Designing an antibody Fv against a bacterial GIY-YIG domain-containing protein

The starting design is an antibody Fv whose heavy and light chains both rest against a largely helical face of the target, a bacterial GIY-YIG domain-containing protein. All structures and binding effects here are model predictions, and experiments might show otherwise.

Target sequence: MNYTYIMKCRDGSLYTGWTNDLERRVREHNAGKGAKYTKSRRPVVLAYFEEFATREEAMSREYAIKRLKRKDKLRLLESEDNPVKKRKAGGD

Starting design: VH: EVQLLESGGGLVQPGGSLRLSCAASGFTFSNYEMSWVRQAPGKGLEWVSAIDDDGGSTYYADSVKGRFTISRDNSKNTLYLQMNSLRAEDTAVYYCARDDVYDIGAFDLWGRGTLVTVSS VL: QSVLTQPPSVSAAPGQKVTISCSGSSSNIGAYAVSWYQQLPGTAPKLLIYDDDERPSGIPDRFSGSKSGTSATLGITGLQTGDEADYYCGTVGDNGEGTVFGGGTKLTVL

In silico complex, binder last:
Amino acid sequence: MNYTYIMKCRDGSLYTGWTNDLERRVREHNAGKGAKYTKSRRPVVLAYFEEFATREEAMSREYAIKRLKRKDKLRLLESEDNPVKKRKAGGD
Amino acid sequence: EVQLLESGGGLVQPGGSLRLSCAASGFTFSNYEMSWVRQAPGKGLEWVSAIDDDGGSTYYADSVKGRFTISRDNSKNTLYLQMNSLRAEDTAVYYCARDDVYDIGAFDLWGRGTLVTVSS
Amino acid sequence: QSVLTQPPSVSAAPGQKVTISCSGSSSNIGAYAVSWYQQLPGTAPKLLIYDDDERPSGIPDRFSGSKSGTSATLGITGLQTGDEADYYCGTVGDNGEGTVFGGGTKLTVL
Repeated sequence: MNYTYIMKCRDGSLYTGWTNDLERRVREHNAGKGAKYTKSRRPVVLAYFEEFATREEAMSREYAIKRLKRKDKLRLLESEDNPVKKRKAGGD
Repeated sequence: EVQLLESGGGLVQPGGSLRLSCAASGFTFSNYEMSWVRQAPGKGLEWVSAIDDDGGSTYYADSVKGRFTISRDNSKNTLYLQMNSLRAEDTAVYYCARDDVYDIGAFDLWGRGTLVTVSS
Repeated sequence: QSVLTQPPSVSAAPGQKVTISCSGSSSNIGAYAVSWYQQLPGTAPKLLIYDDDERPSGIPDRFSGSKSGTSATLGITGLQTGDEADYYCGTVGDNGEGTVFGGGTKLTVL
């Protein structure tokens, strides 16, 4: 499976990327092996993701999400359908 | 001093291939996403493809998917577009454009363009 | 045909004001920042407005941008003959479309 994701950085900024393995990618960012943008803004936490059958779909969605205004990115994070919020509720 | 310079355009037959290059100077190339935008003679602007700052993500317009490949070499400050299976409708001036996604969020620097003509 | 609709042409006399519209949808202009580009004859596009209404350094304040709902507007006051150009709006397209541009508006200064 392929994912488009948003991470919340230490300074509250929002980073958008794609991956085929969410947990590995979060670890890479926190180890300083992710992106230049996140390296100086660690630690980062997974805040949102969407799942796609293909890499091309995940990348196309990444292009769009990273260009949303901050208020609209936050709306995604706070949605009832945000799977990260569902994971936390299930894991509590 | 800050500039982008495209090269590699020319006349090619349908079904042929070309590789475009875009040389960047005067700024830290590896900090920016880059795009190719084309303009057919007498027509408007059409976004073609983009690549993120380290090449981990590539993006394509539907009209070029499977035929064009964008890439970059940050050690050479160069953006590339490999164009295969060219068609007459690919005839255009091709611009490379810099995108400062996390600040300006728009194409704030453009090259002069390079002309690609696809004709028998 | 572009998903962003601009009038094909506008005209006004030197010193006057003109506006250029860009109409889209809730899934493009309504969701994403709009930029405007000027293309003088025979030249590459140049950024005029980003983030709906911001000017990059070097762009005079007689150029302005605004957005309401699913429509964006470029305003140009104090028209000069050097403003004759094609003007394009741009934004993020519907899901999976990347960046889209309007069809362009030719400004004539008479």

Numbering is sequential along each chain. Binder residues are labelled heavy or light, and the rest belong to the target.

Target Tyr63 is surrounded by heavy Trp47, heavy Ala50, heavy Tyr59 and light Thr99. Nearby, heavy Glu33 forms salt bridges with Lys66 and Arg67, heavy Asp99 with Arg67, and light Asp52 with Lys69. Heavy Asn31 and heavy Tyr102 reach Lys36 and Tyr37, respectively. Each variant is built on and compared with the current lead, initially this design.

Q: How would you describe the impact of light G98Q on binding?

A: Negative, the prediction says. Like the glycine, the glutamine only grazes Tyr63, while heavy Asn31 loses its hydrogen bond to Lys36 and light Val92 leaves Ala64. A side chain here may disturb the loop without adding anything useful.

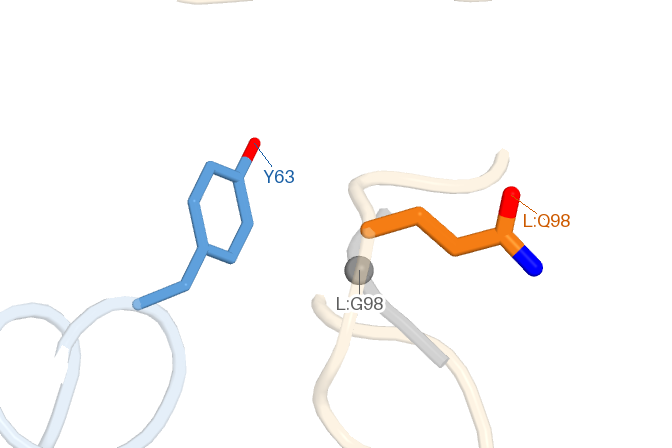
Light G98Q beside target Tyr63, with the old residue in gray, the new in orange and the target in blue. Throughout, dashed lines are the polar contacts of just the one model drawn; the description keeps to bonds found in a majority of the models.

Q: Pick the right word for binding after heavy G56F/S57R/Y102W with light A33Q: stronger or weaker?

A: Weaker, by a large predicted margin. The lead hydrogen-bonds to Trp18 through heavy Gly56 and heavy Ser57, and to Glu62 through the latter. The variant cannot be placed reliably on the target, so its contacts are unknown and no single replacement can be blamed.

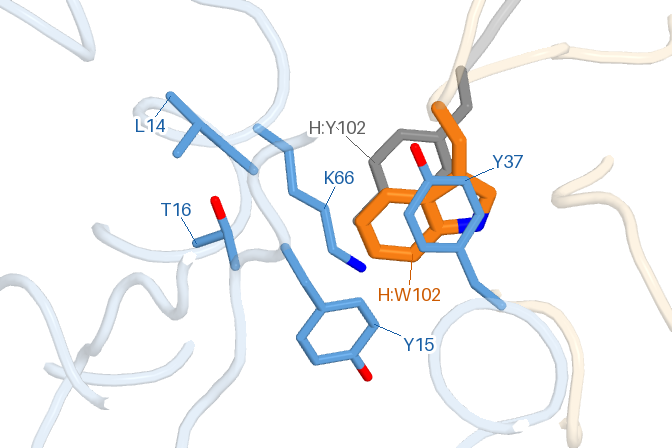
Heavy Y102W with target Tyr15, Tyr37 and Lys66.

Q: Say we engineer in heavy S57L with light Y32F. Gain, loss, or no real change in binding?

A: A large predicted loss. Heavy Leu57 lies against Met59 but cannot make the serine's hydrogen bonds to Trp18 and Glu62. Light Phe32 keeps Ala64 and Leu68 but loses Arg67, and heavy Trp47 comes off Tyr63. Both replacements remove a hydroxyl, and either could be responsible.

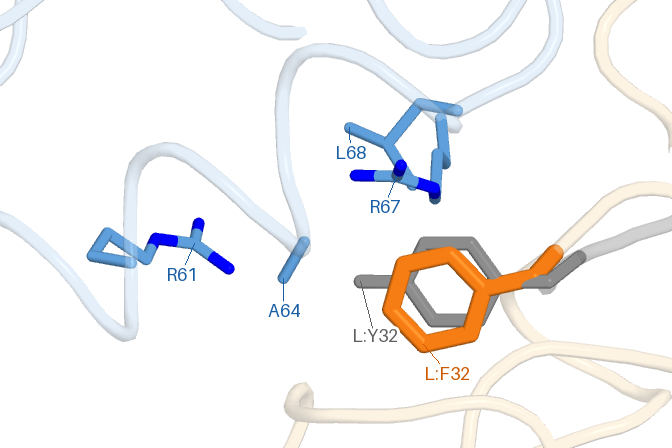
Light Y32F with target Arg61, Ala64, Arg67 and Leu68.

Q: Would the binder bind better or worse after heavy Y59S/Y102L?

A: Far worse, as modelled. Heavy Tyr59 presses against Met59, Glu62 and Tyr63 and hydrogen-bonds to Glu62 and Lys66, whereas serine scarcely reaches Tyr63. Heavy Leu102 keeps Tyr37 and adds Tyr15, which makes the serine the likelier culprit, though it is not tested alone.

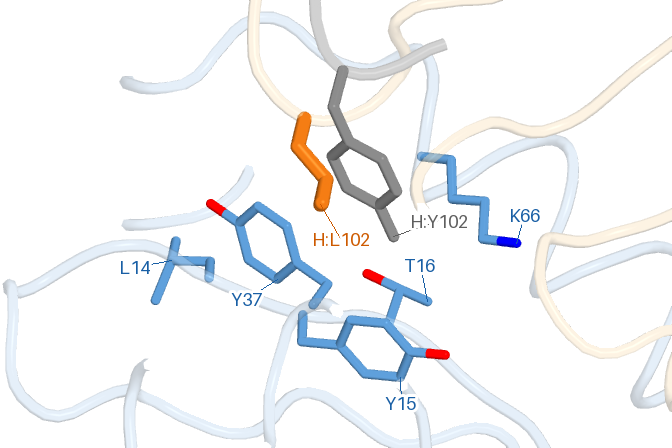
Heavy Y102L with target Tyr15, Tyr37 and Lys66.

Q: For heavy Y59N, indicate the direction of any change in binding.

A: Upward: predicted binding improves, and this becomes the current lead. Asparagine gives up the tyrosine's bonds to Glu62 and Lys66 but stays against Tyr63 and hydrogen-bonds to the backbone of Met59 and Ser60. Heavy Ser57 loses Trp18 and settles against Met59. The short amide in CDR-H2 seems well placed to grip the main chain of this helix.

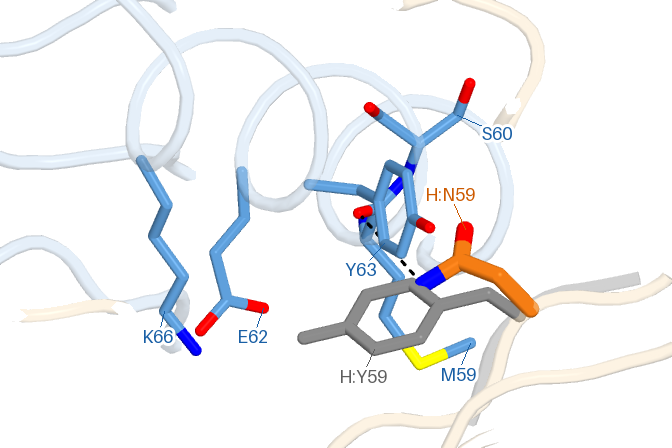
Heavy Y59N with target Met59, Ser60, Glu62, Tyr63 and Lys66.

Q: Should heavy S57I with light T99I be considered a downgrade from the current lead?

A: Yes, a steep predicted downgrade. Isoleucine side chains cannot supply the hydrogen bonds from heavy Ser57 to Glu62 or from light Thr99 to Tyr63. That cause is plausible, but the variant yields no trustworthy bound structure to check it against.

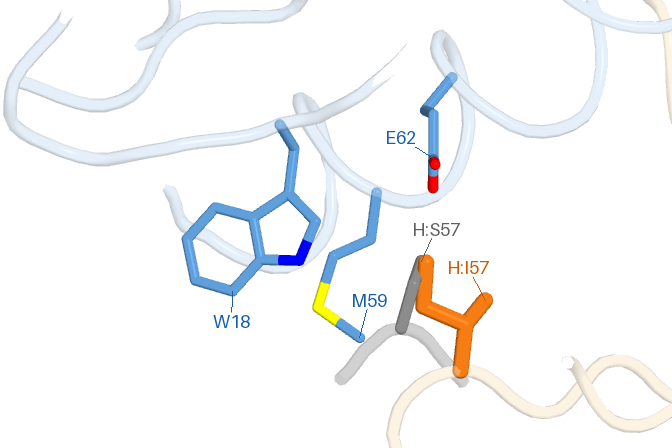
Heavy S57I with target Trp18, Met59 and Glu62.

Q: How would you describe the impact of heavy S35D with light G98E?

A: Strongly negative, by prediction. Both positions only brush Tyr63, before and after. A few contacts appear elsewhere, but heavy Asn59 loses both bonds to the target backbone. Acids may be costly to bury beside an aromatic ring without a positive partner.

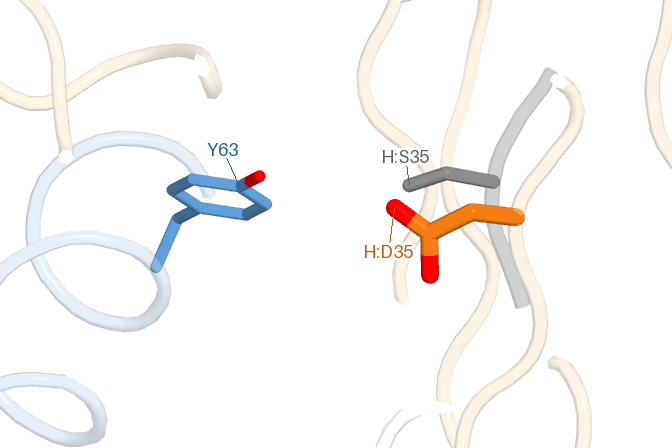
Heavy S35D with target Tyr63.

Q: Pick the word for the light Y32W/D52F variant's binding: stronger or weaker?

A: Much weaker, as computed. Light Trp32 trades the lead's hydrogen bond to Arg61 for one to the Ala64 backbone and adds contact with Arg67. Light Phe52 forfeits the salt bridge to Lys69 and finds no lasting partner, which probably contributes to the drop.

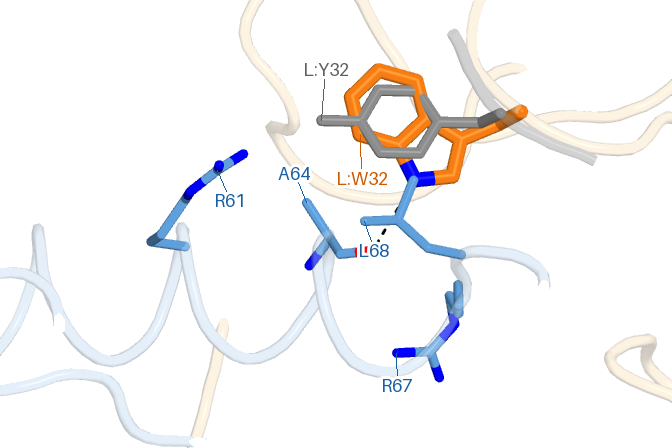
Light Y32W with target Arg61, Ala64, Arg67 and Leu68.

Q: Say we introduce light A31G. Gain, loss, or no real change?

A: No real change is predicted, and the lead stays. Alanine and glycine both merely skim Leu68 and Asp72, so the methyl group appears to matter little.

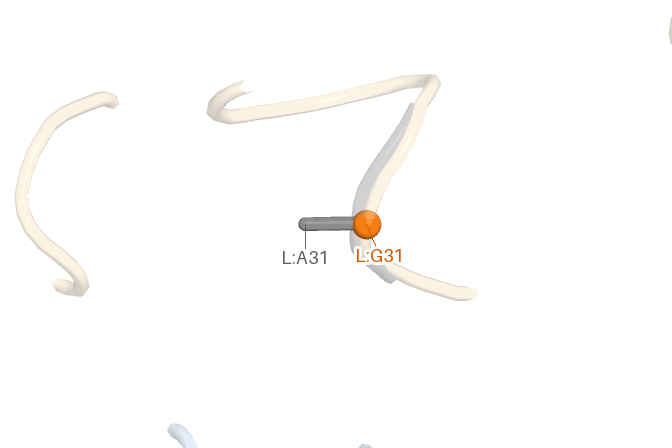
Light A31G, with no target residue close enough to be drawn.

Q: Would the binder bind better or worse after heavy A50M/F107V?

A: Much worse, the model suggests. Heavy Met50 still meets Tyr63, but heavy Val107 loses the phenylalanine's faint contact with that ring, and heavy Trp47 no longer rests on it. Enlarging one residue and shrinking another may deform the pocket around Tyr63.

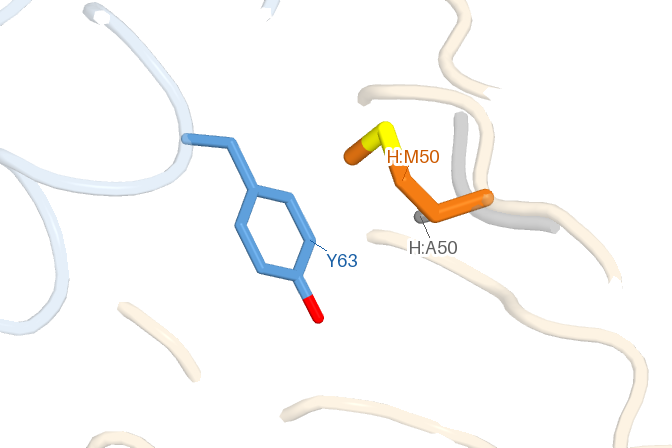
Heavy A50M with target Tyr63.

Q: For light Y32W alone, indicate the direction of any change in binding.

A: Downward: predicted binding deteriorates. Tryptophan again gains the Ala64 backbone bond and Arg67 contact while losing Arg61, and light Asp51 gains a salt bridge to Lys69. The added contacts do not explain a decline, so the tyrosine's bond or smaller size may matter more. The drop is milder than with light Y32W/D52F, which supports keeping light Asp52.

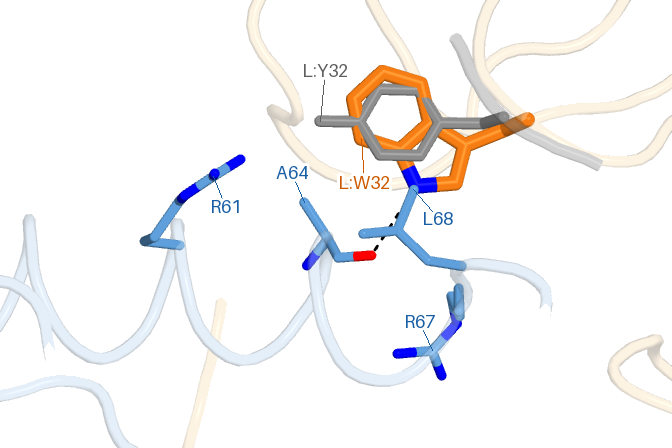
Light Y32W with target Arg61, Ala64, Arg67 and Leu68.

Q: Is heavy S30D/Y102W a downgrade from the current lead?

A: No, a predicted upgrade, and both replacements carry forward. Heavy Asp30 forms a salt bridge with Lys36, which the serine hardly reaches. Heavy Trp102 drops the tyrosine's bond to the Thr16 backbone but retains Tyr15 and Tyr37 and extends to Lys66. Light Ala33 also gains a backbone hydrogen bond with Arg67. Charge pairing, the broader ring or both could be helping.

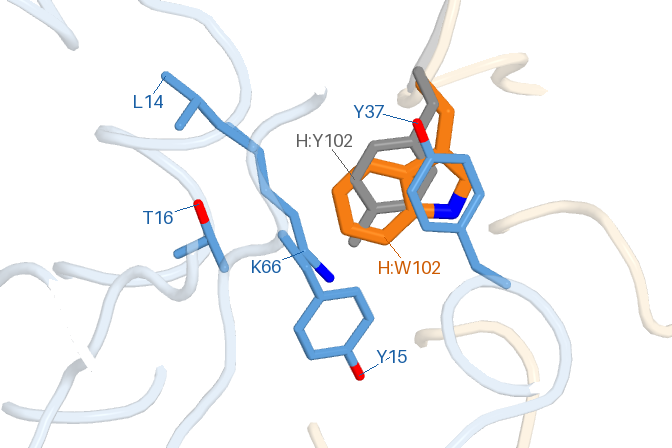
Heavy Y102W with target Tyr15, Thr16, Tyr37 and Lys66.

Q: How would you describe the impact of light G98L?

A: Very negative, according to the model. Leucine makes contact with Ser60 and Tyr63 that glycine largely lacks, yet the backbone bond between light Ala33 and Arg67 disappears. Together with the glutamine and glutamate variants, this suggests that CDR-L3 needs glycine's small size or flexibility here.

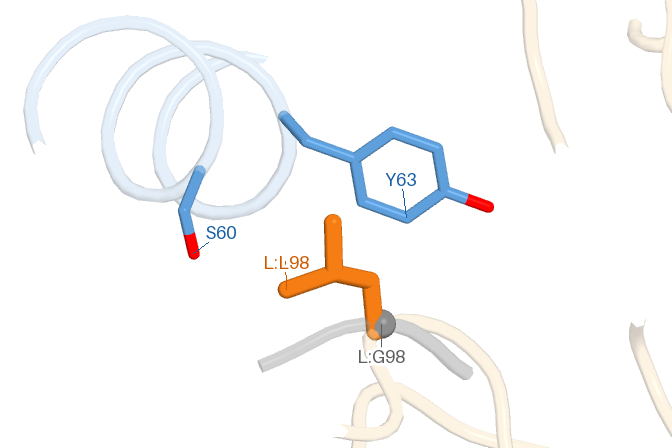
Light G98L with target Ser60 and Tyr63.

Q: Pick the word for binding after heavy N31D with light N95Y: stronger or weaker?

A: Neither; it is predicted to be about equal, so the lead stands. Heavy Asp31 turns a marginal contact with Lys36 into a salt bridge, while light residue 95 has no steady partner either way. The gain may be offset as heavy Trp47 loses a hydrogen bond to Tyr63 and heavy Val101 leaves Lys66.

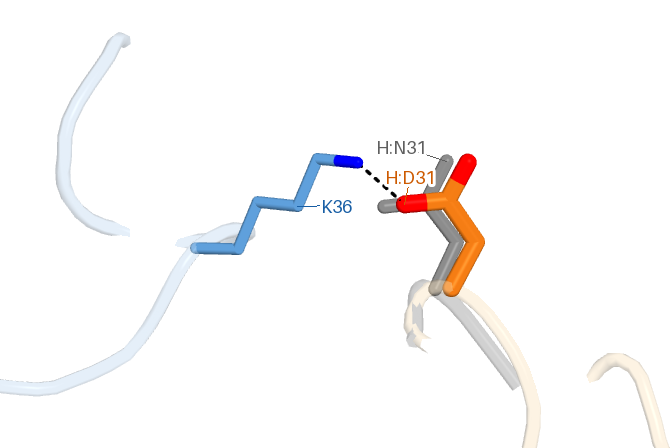
Heavy N31D with target Lys36.

Q: Say we engineer in heavy N31D/D54N with light A33I/N95Y. Gain, loss, or no real change?

A: A predicted gain, making this the current lead. Light Ile33 keeps the backbone bond to Arg67 and adds packing against Arg67 and Lys69, whose long carbon stems suit a hydrophobic neighbour. Heavy Asp31 again pairs with Lys36, heavy Asn54 just brushes Arg25 and Gly34, and light Tyr95 grazes Ser60. Since heavy N31D with light N95Y is neutral, the difference points to light A33I or heavy D54N, with the contacts favoring the isoleucine.

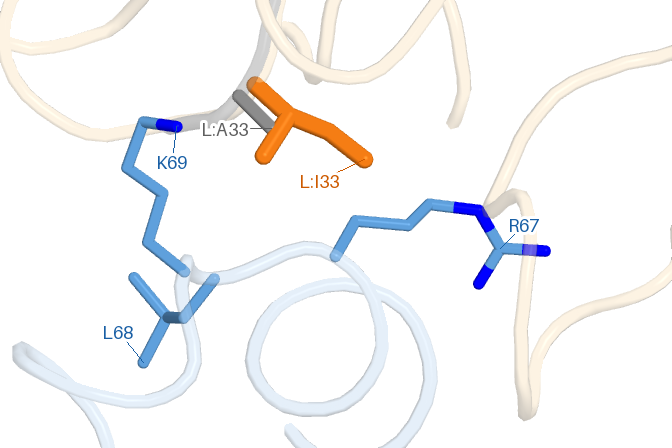
Light A33I with target Arg67, Leu68 and Lys69.

Q: Would the binder bind better or worse after heavy S57M?

A: Neither; binding is expected to be similar, and the lead is unchanged. Methionine lies along Met59 and Glu62 without the serine's hydrogen bond, and heavy Asn59 loses its backbone bonds and Tyr63 contact. The flexible side chain's packing may compensate, though the contacts do not fully explain the tie.

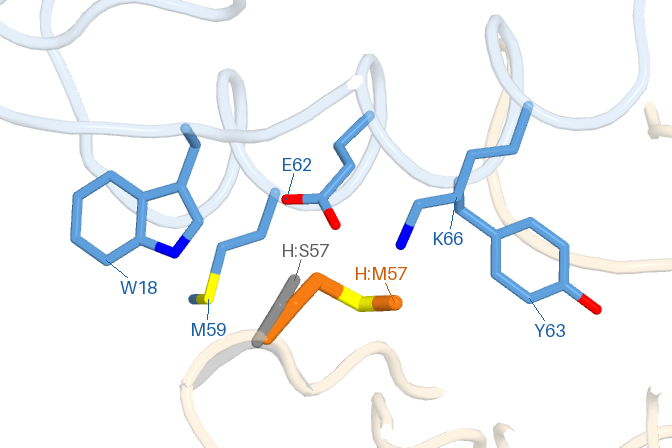
Heavy S57M with target Trp18, Met59, Glu62 and Tyr63.

The best design overall carries heavy S30D/N31D/D54N/Y59N/Y102W and light A33I/N95Y. It is predicted to bind far better than the starting design, with a confidently modelled interface.

Final design: VH: EVQLLESGGGLVQPGGSLRLSCAASGFTFDDYEMSWVRQAPGKGLEWVSAIDDNGGSTNYADSVKGRFTISRDNSKNTLYLQMNSLRAEDTAVYYCARDDVWDIGAFDLWGRGTLVTVSS VL: QSVLTQPPSVSAAPGQKVTISCSGSSSNIGAYIVSWYQQLPGTAPKLLIYDDDERPSGIPDRFSGSKSGTSATLGITGLQTGDEADYYCGTVGDYGEGTVFGGGTKLTVL

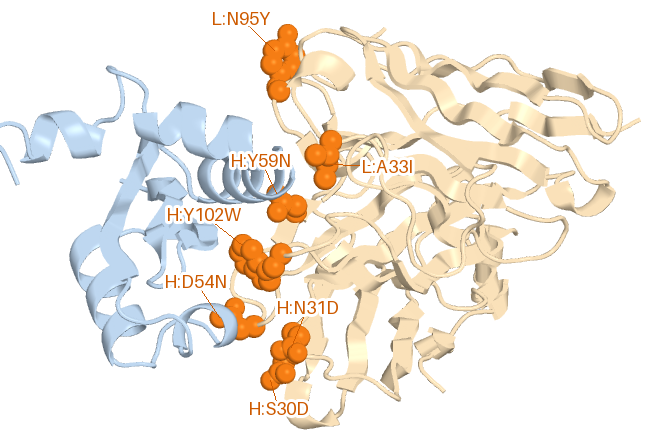
The final complex, with the target in pale blue, the binder in pale orange and side chains that differ from the start as orange spheres.

The predictions favor acids facing this target's basic residues: heavy Asp30 and Asp31 at target Lys36, heavy Glu33 at target Lys66 and Arg67, heavy Asp99 at target Arg67, and light Asp51 and Asp52 at target Lys69. They also favor a snug setting for target Tyr63, made by heavy Trp47, small heavy Ala50 and the hydroxyl of light Thr99, with the amide of heavy Asn59 bonding to the nearby backbone. On the flanks, the favored design puts a broad aromatic ring at heavy 102, tyrosine at light 32, and branched hydrophobic side chains at light 33, light 92 and heavy 101.

The predictions argue against replacing light Gly98, enlarging light Tyr32 or removing the acid at light 52. Less certainly, because the evidence comes from combined replacements, they disfavor added acids or reshaped packing around target Tyr63, serine at heavy 59, and leucine or isoleucine at heavy 57, where serine and unbranched methionine both fit.